User: A glutamate in a loop of TsaE, a tRNA threonylcarbamoyladenosine biosynthesis protein from Bacteroidota, sits among hydrogen-bonding groups from both chains of an antibody Fv.

The target sequence is: MMIVFRTSHLGELDHTASLMLSAFPNHRIFAVEGPIGSGKTTLIKAFCQTLQIYDKVSSPTFSIINVYESPQGLVYHFDLYRLNDMAEFIATGAMEHLESGAYCFIEWPNKALEILPHETIIIKINVEDDGARIYEMEPLPERTHKLR

The starting Fv is: VH: EVQLQQSGPELVQPGASVKISCKTSGYGSSILVSHWVKQSHGKSLEWIGGIFLGRNLISYKQSFKDKATLTVDKSSSTAYMELNSLTSEDSAVYYCATDLLEYWGQGTLVTVSA VL: DILLTQSPAILSVSPGERVSFSCRASQSIDDELHWFQQRINGSPRLLIEYASTLASGIPSRFSGSGSGTDFTLTINSVESEDIADYYCQQSYDFPYTFGSGTKLEIK

This is the structural model for those sequences.
Amino acid sequence: MMIVFRTSHLGELDHTASLMLSAFPNHRIFAVEGPIGSGKTTLIKAFCQTLQIYDKVSSPTFSIINVYESPQGLVYHFDLYRLNDMAEFIATGAMEHLESGAYCFIEWPNKALEILPHETIIIKINVEDDGARIYEMEPLPERTHKLR
Amino acid sequence: EVQLQQSGPELVQPGASVKISCKTSGYGSSILVSHWVKQSHGKSLEWIGGIFLGRNLISYKQSFKDKATLTVDKSSSTAYMELNSLTSEDSAVYYCATDLLEYWGQGTLVTVSA
Amino acid sequence: DILLTQSPAILSVSPGERVSFSCRASQSIDDELHWFQQRINGSPRLLIEYASTLASGIPSRFSGSGSGTDFTLTINSVESEDIADYYCQQSYDFPYTFGSGTKLEIK
């Protein structure tokens, strides 16, 4: 089931991010796709604000993973942009984190898509000609081809 | 670093079955996804199917659905493919591979004597 | 099933030349196109994933481009060790499919 959200400008994002998480209340793993500059990290910052995370949220491009504290427990933020291969991703302990029940936010998820749990939510960010963002959200399907 | 070691070559009679093993090892390895690929002599690569453990999914190309059976033993990090009712058209090299076909085994030659 | 058409079937070039391999999909596959090298008697080796991302350990003379239906693998300056068959493969839809391959020969 695909759910679509739209923002015309950045000021709408905090509220929209809250609605996005509320649309999938039993899901914890969110993989965010989009081109460079589409707002992936900005969206994850808004999710973290919804989760009452007050740590500085930035993309872990070089470290692959950042860990934040929230009232609900630890939150894991991955950036796979510079990942050389899946062995590097697994070596971070990623599979234990994905199985922990904690919120996990994954930027640039392409290398990990085959190993992600069935209940992962894929968020695709599309940038419109006028700068609006369209966020397409859906569960990672058993059929990868139709829902990427 | 990630290594896939396949069982050795098989020379078999028509109508027989074979079971090929593929053990995954090395730094950062995981048996979460296992793919199998056929290559007949002088021909292209053909995907047989894959096991996606995180998704509880086994997918086969339709032409192999009644020919191949894929299984995984997580405790030994070993994937298996069983081929049944062998004919000369099944003579090929068979490869196992990890997720996204990133790492490959050395191949297992199956020869069905005609 | 998604058909991948590779052209040409054979490329014959001199060392140091720039070469390009073409792969065309029968439908849009976004960026889910991957390139493999197979030397004689060897296993396939991943070169490029997701159209343009260089795989771990692959020399920088290899590059990939394209999206949708048309994809290109490029070797900037061919070396003798590049003698091999080259295959494209899509992961957009099950079953995964490969192209028929392009053979690279060095004069």

How should I read the results?

Reply: Nothing here is assayed; all structures and binding effects are model predictions. Numbering runs sequentially along each chain. HC and LC mark the antibody's heavy and light chains, and unprefixed residues, like that glutamate, E114, are the target's. Each variant is compared with the reference, the best design so far.

User: LC Y96 in CDR-L3 hydrogen-bonds to E114. Is predicted binding increased, decreased or unchanged by LC Y96N?

Reply: Decreased, sharply, and no reliable pose emerges. Asparagine is probably too short to reach the carboxylate.

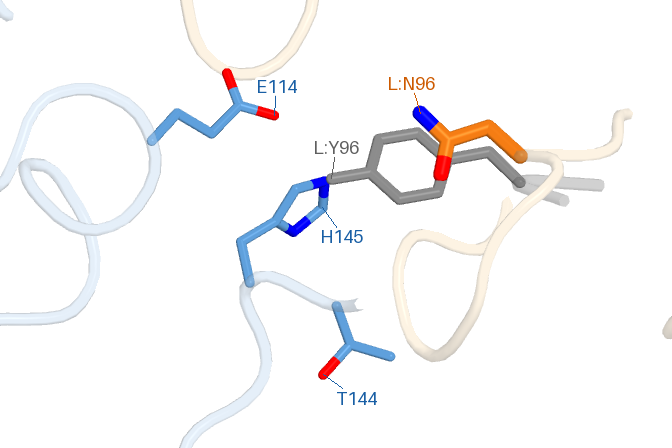
LC Y96N near E114, T144 and H145, with the old side chain gray, the new one orange and target residues blue. In every panel, a dashed line is a polar contact in that particular model; the discussion ignores those that don't recur across predictions.

User: HC E102 in CDR-H3 lies against the similarly charged D85 and hydrogen-bonds to the M86 backbone. If the reference acquires HC E102D, where does predicted binding move?

Reply: Far downward, with the pose uncertain. Aspartate may lose the backbone bond while keeping the repulsion.

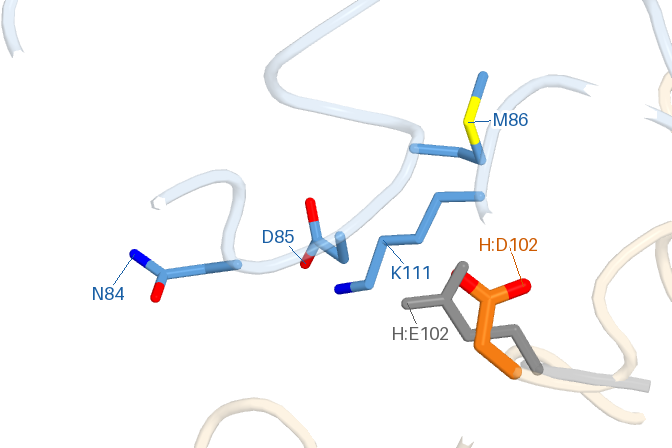
HC E102D overlaid on the reference pose, near D85 and M86.

User: HC F52 in CDR-H2 rests on E114, and HC D99 in CDR-H3 touches M86, E114 and I115. Would the Fv bind better or worse with HC F52Y, HC D99I and HC E102L together?

Reply: Much worse, the model suggests. It finds no dependable pose, and the three edits cannot be judged separately.

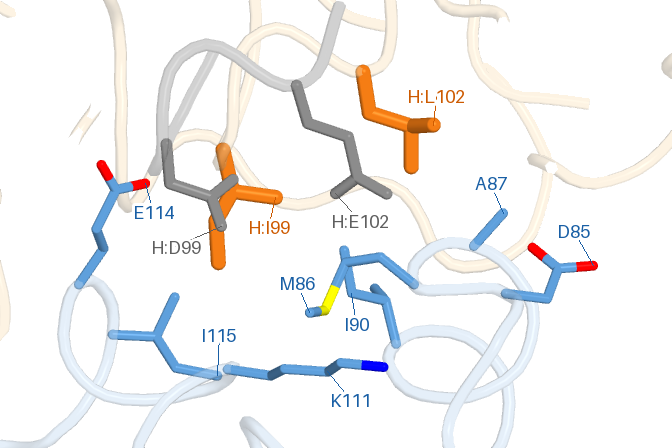
HC D99I and HC E102L near D85, M86, E114 and I115.

User: HC G28 in CDR-H1 grazes A87 and I90. HC R55 in CDR-H2 contacts L140 and hydrogen-bonds to the L113 and P141 backbones, while LC D93 in CDR-L3 bonds to H145. Do HC G28V, HC R55I and LC D93H improve predicted recognition?

Reply: No, it worsens greatly, leaving no trustworthy pose. Isoleucine cannot make arginine's side-chain hydrogen bonds, though either other edit could also be responsible.

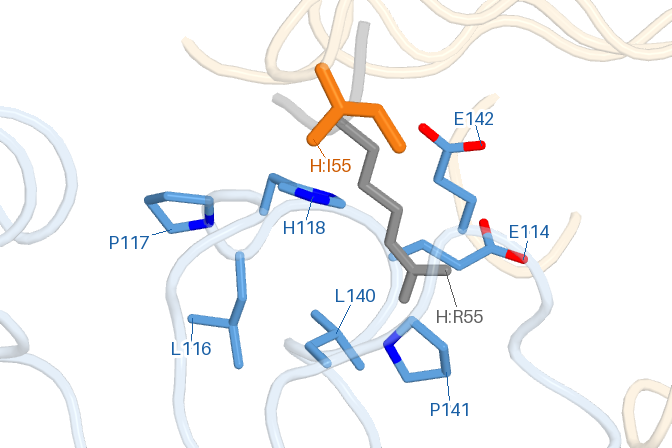
HC R55I overlaid on the reference pose, near L140 and P141.

User: LC Y50 in CDR-L2 leans on N110 and hydrogen-bonds to its backbone. Which way does computed affinity move with LC Y50K?

Reply: Steeply downward, without a settled pose. Losing the ring and its hydroxyl may remove support this design needs.

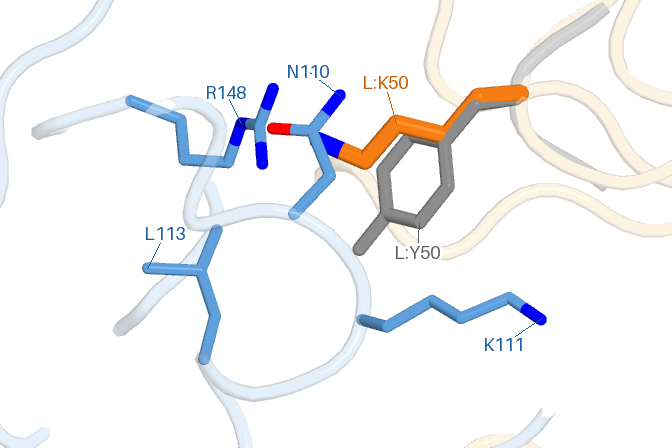
LC Y50K overlaid on the reference pose, near N110 and K111.

User: HC L100 in CDR-H3 touches K111 and E114, bonding to the latter through its backbone. LC S91 in CDR-L3 skims T144, and LC D93 still holds H145. How do HC L100F, LC S91G and LC D93L affect the predicted favourability of binding?

Reply: It goes down a long way, and the pose is unresolved. Crowding near E114 or losing the H145 bond could contribute, but neither is isolated.

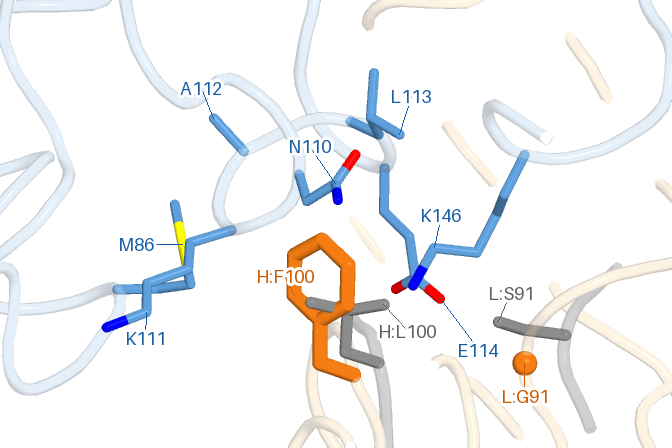
HC L100F and LC S91G near K111, E114 and K146.

User: Take HC G28 again, lightly touching A87 and I90. How would you classify the predicted effect of HC G28S on binding?

Reply: Decreased, with no secure pose. Such faint contacts do not explain the drop.

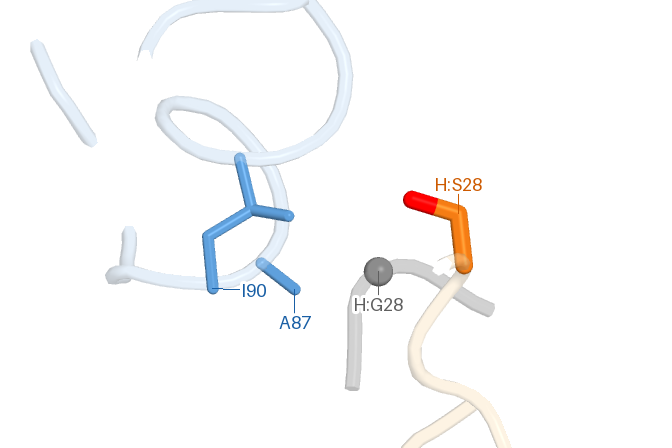
HC G28S overlaid on the reference pose, near A87 and I90.

User: LC D30 in CDR-L1 just brushes R148. Supposing the reference gains LC D30T, where does binding go?

Reply: Probably nowhere; the prediction stays flat. Threonine makes no lasting target contact, so this position seems peripheral. The starting design remains the reference.

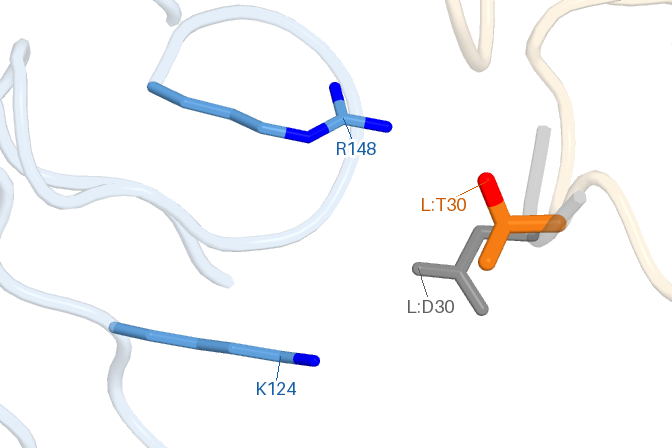
LC D30T near K124 and R148.

User: HC G54 in CDR-H2 shares a backbone-to-backbone hydrogen bond with H118. Is binding better or worse after HC G54K?

Reply: Better, by prediction, and this becomes the reference. Lysine keeps that bond, lies along M95 and E99, and forms a salt bridge with E99. HC N56 also gains a bond to H118 and HC L32 reaches I90, although HC V33 leaves I115 and LC E49 loses its packing against K111. The likely benefit is a long side chain that covers hydrophobic surface and ends at an opposite charge.

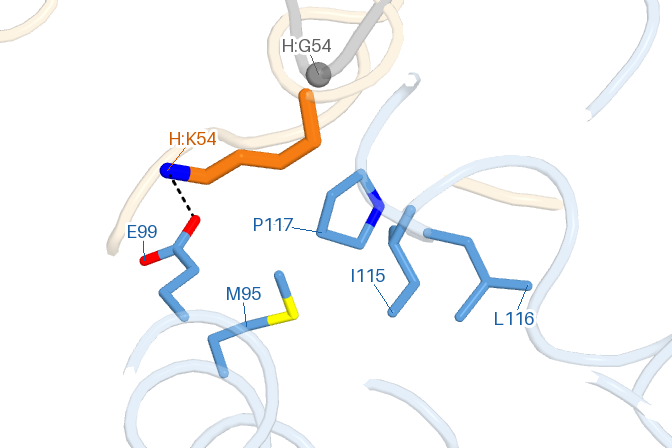
HC G54K near M95, E99 and I115.

User: HC Y103 in CDR-H3 hydrogen-bonds to D85. Does HC Y103D improve modelled recognition?

Reply: No, recognition worsens severely, and no convincing pose appears. Another carboxylate near D85 and HC E102 probably adds repulsion.

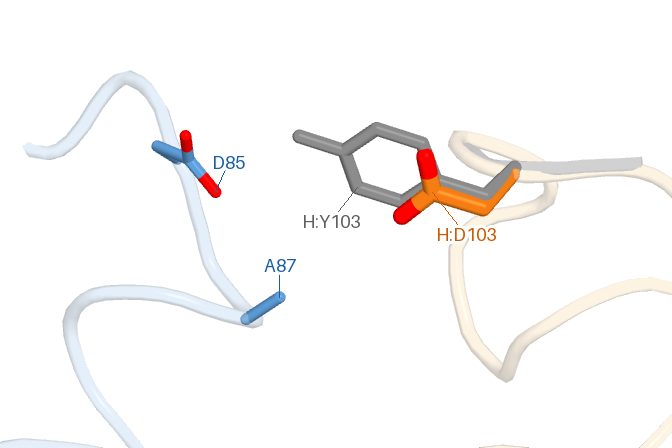
HC Y103D overlaid on the reference pose, near D85 and A87.

User: HC D99 sits against M86, E114 and I115. Which direction does predicted affinity take with HC D99I alone?

Reply: Upward, giving a new reference. Isoleucine retains those neighbours and adds A87 and I90. HC E102 gains a bond to the A87 backbone, while a few contacts elsewhere lapse, including HC K54's packing against E99. A hydrocarbon plausibly suits this largely nonpolar patch better than an acid beside E114. The earlier loss with HC D99I may therefore reflect its companion edits or the absence of HC K54.

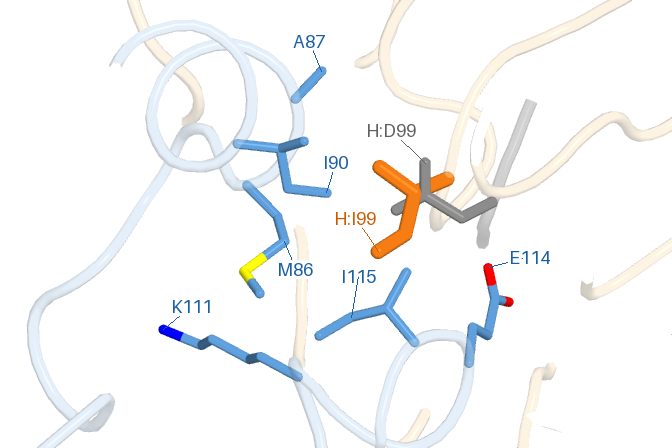
HC D99I near M86, A87, I90, E114 and I115.

User: HC L57 in CDR-H2 makes only glancing contact with E142. What does HC L57P do to the computed favourability of binding?

Reply: It falls heavily, and the model cannot place the Fv reliably. Proline restricts the backbone and might distort the loop carrying HC K54, HC R55 and HC N56.

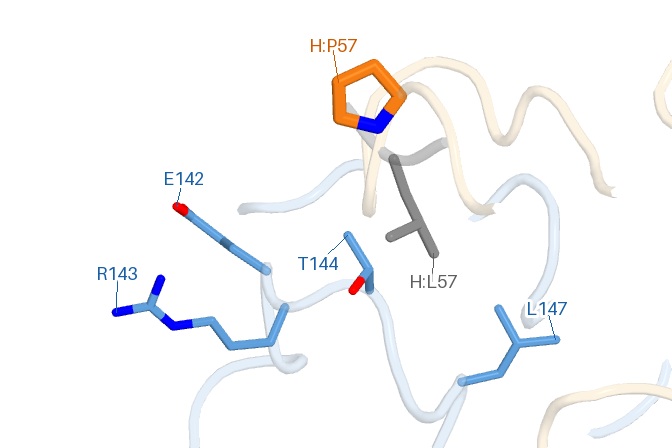
HC L57P overlaid on the reference pose, near E142 and R143.

User: HC G28 now grazes A91. HC E102 lies by D85 and bonds to the M86 and A87 backbones, and LC F94 in CDR-L3 rests on T144 and H145. Is predicted binding increased, decreased or unchanged by HC G28S, HC E102K and LC F94L?

Reply: Increased, and all three carry forward. HC S28 has no persistent target contact, HC K102 only skims N84 and D85, and LC L94 nestles against H145 and L147. HC F52 gains L147, the LC Y92 backbone bonds to R148, and HC K54 again lies against E99. Meanwhile HC Y103 releases D85 and HC I99 leaves I90. Relieved repulsion and a closer grip on the target's tail may help, but no single edit earns the credit.

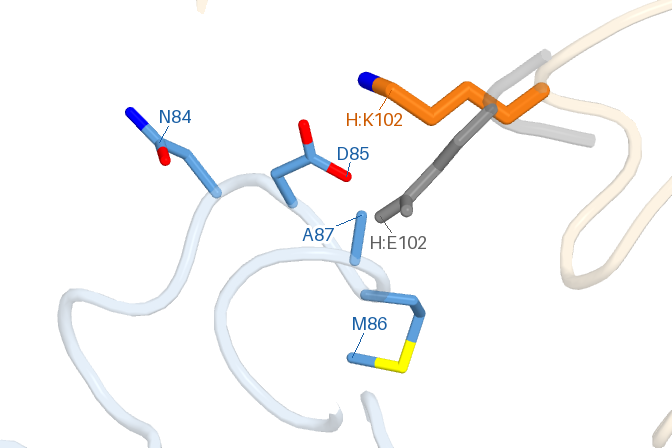
HC E102K near N84, D85, M86 and A87.

User: In CDR-H2, HC N56 hydrogen-bonds to H118 and HC I58 has no regular target contact. LC L94 touches H145 and L147. If the reference acquires HC N56L, HC I58Y and LC L94M, where does predicted binding move?

Reply: Strongly downward, with no credible pose. Leucine cannot reproduce asparagine's bond to H118, which is one possible cause among three edits.

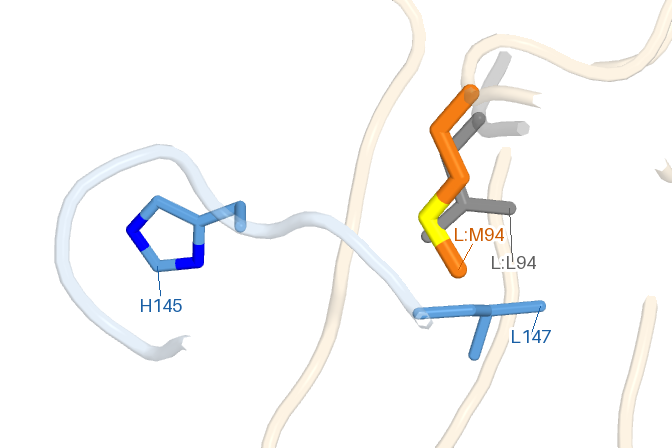
LC L94M overlaid on the reference pose, near H145 and L147.

User: LC Y50 now rests against K111. Would the Fv bind better or worse after LC Y50R?

Reply: Neither; binding is predicted to be similar, so the reference stands. Arginine still lies against K111 despite their like charges. Its flat end may partly substitute for the ring. The reference has changed since LC Y50K, but charge alone seems an incomplete explanation for that loss.

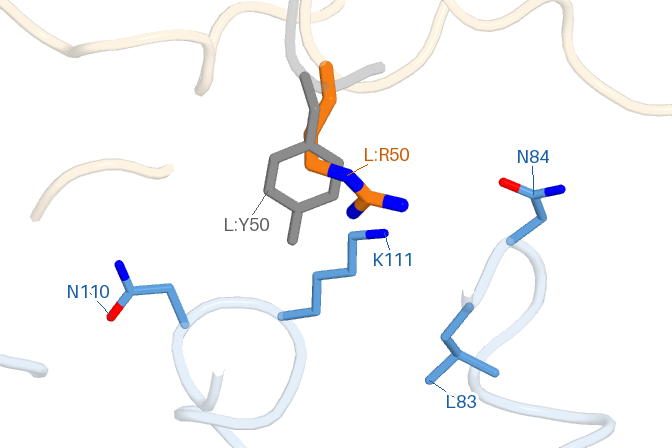
LC Y50R near N110 and K111.

User: Which design is best overall?

Reply: The one with HC G28S, HC G54K, HC D99I, HC E102K and LC F94L. It is predicted to bind far better than the start, with a confidently modelled interface.

Its sequence is: VH: EVQLQQSGPELVQPGASVKISCKTSGYSSSILVSHWVKQSHGKSLEWIGGIFLKRNLISYKQSFKDKATLTVDKSSSTAYMELNSLTSEDSAVYYCATILLKYWGQGTLVTVSA VL: DILLTQSPAILSVSPGERVSFSCRASQSIDDELHWFQQRINGSPRLLIEYASTLASGIPSRFSGSGSGTDFTLTINSVESEDIADYYCQQSYDLPYTFGSGTKLEIK

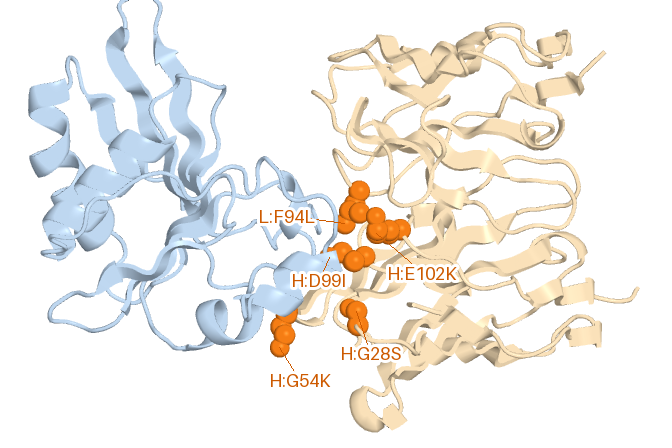
The whole final complex, with the target pale blue, the binder pale orange and side chains that differ from the start as orange spheres.

User: What does this target want from a binder?

Reply: The predictions favor surrounding E114 with hydrogen-bond donors: HC H35, LC Y96 and the HC L100 backbone. The patch around M86, I90, M95 and I115 suits hydrophobic side chains such as HC I99 and HC L32, and E99 suits the long, positive HC K54.

The best model also uses HC N56 to bond to H118 and HC R55 to bond to the target's backbone. On the tail, HC F52 and LC L94 cover L147, and LC E32 pairs with R148. These roles are less certain, since no variant isolates them.

The predictions argue against shortening LC Y96, placing aspartate near D85 at HC 102 or 103, and putting proline at HC 57. Lysine at LC 50 also fares poorly in the starting design.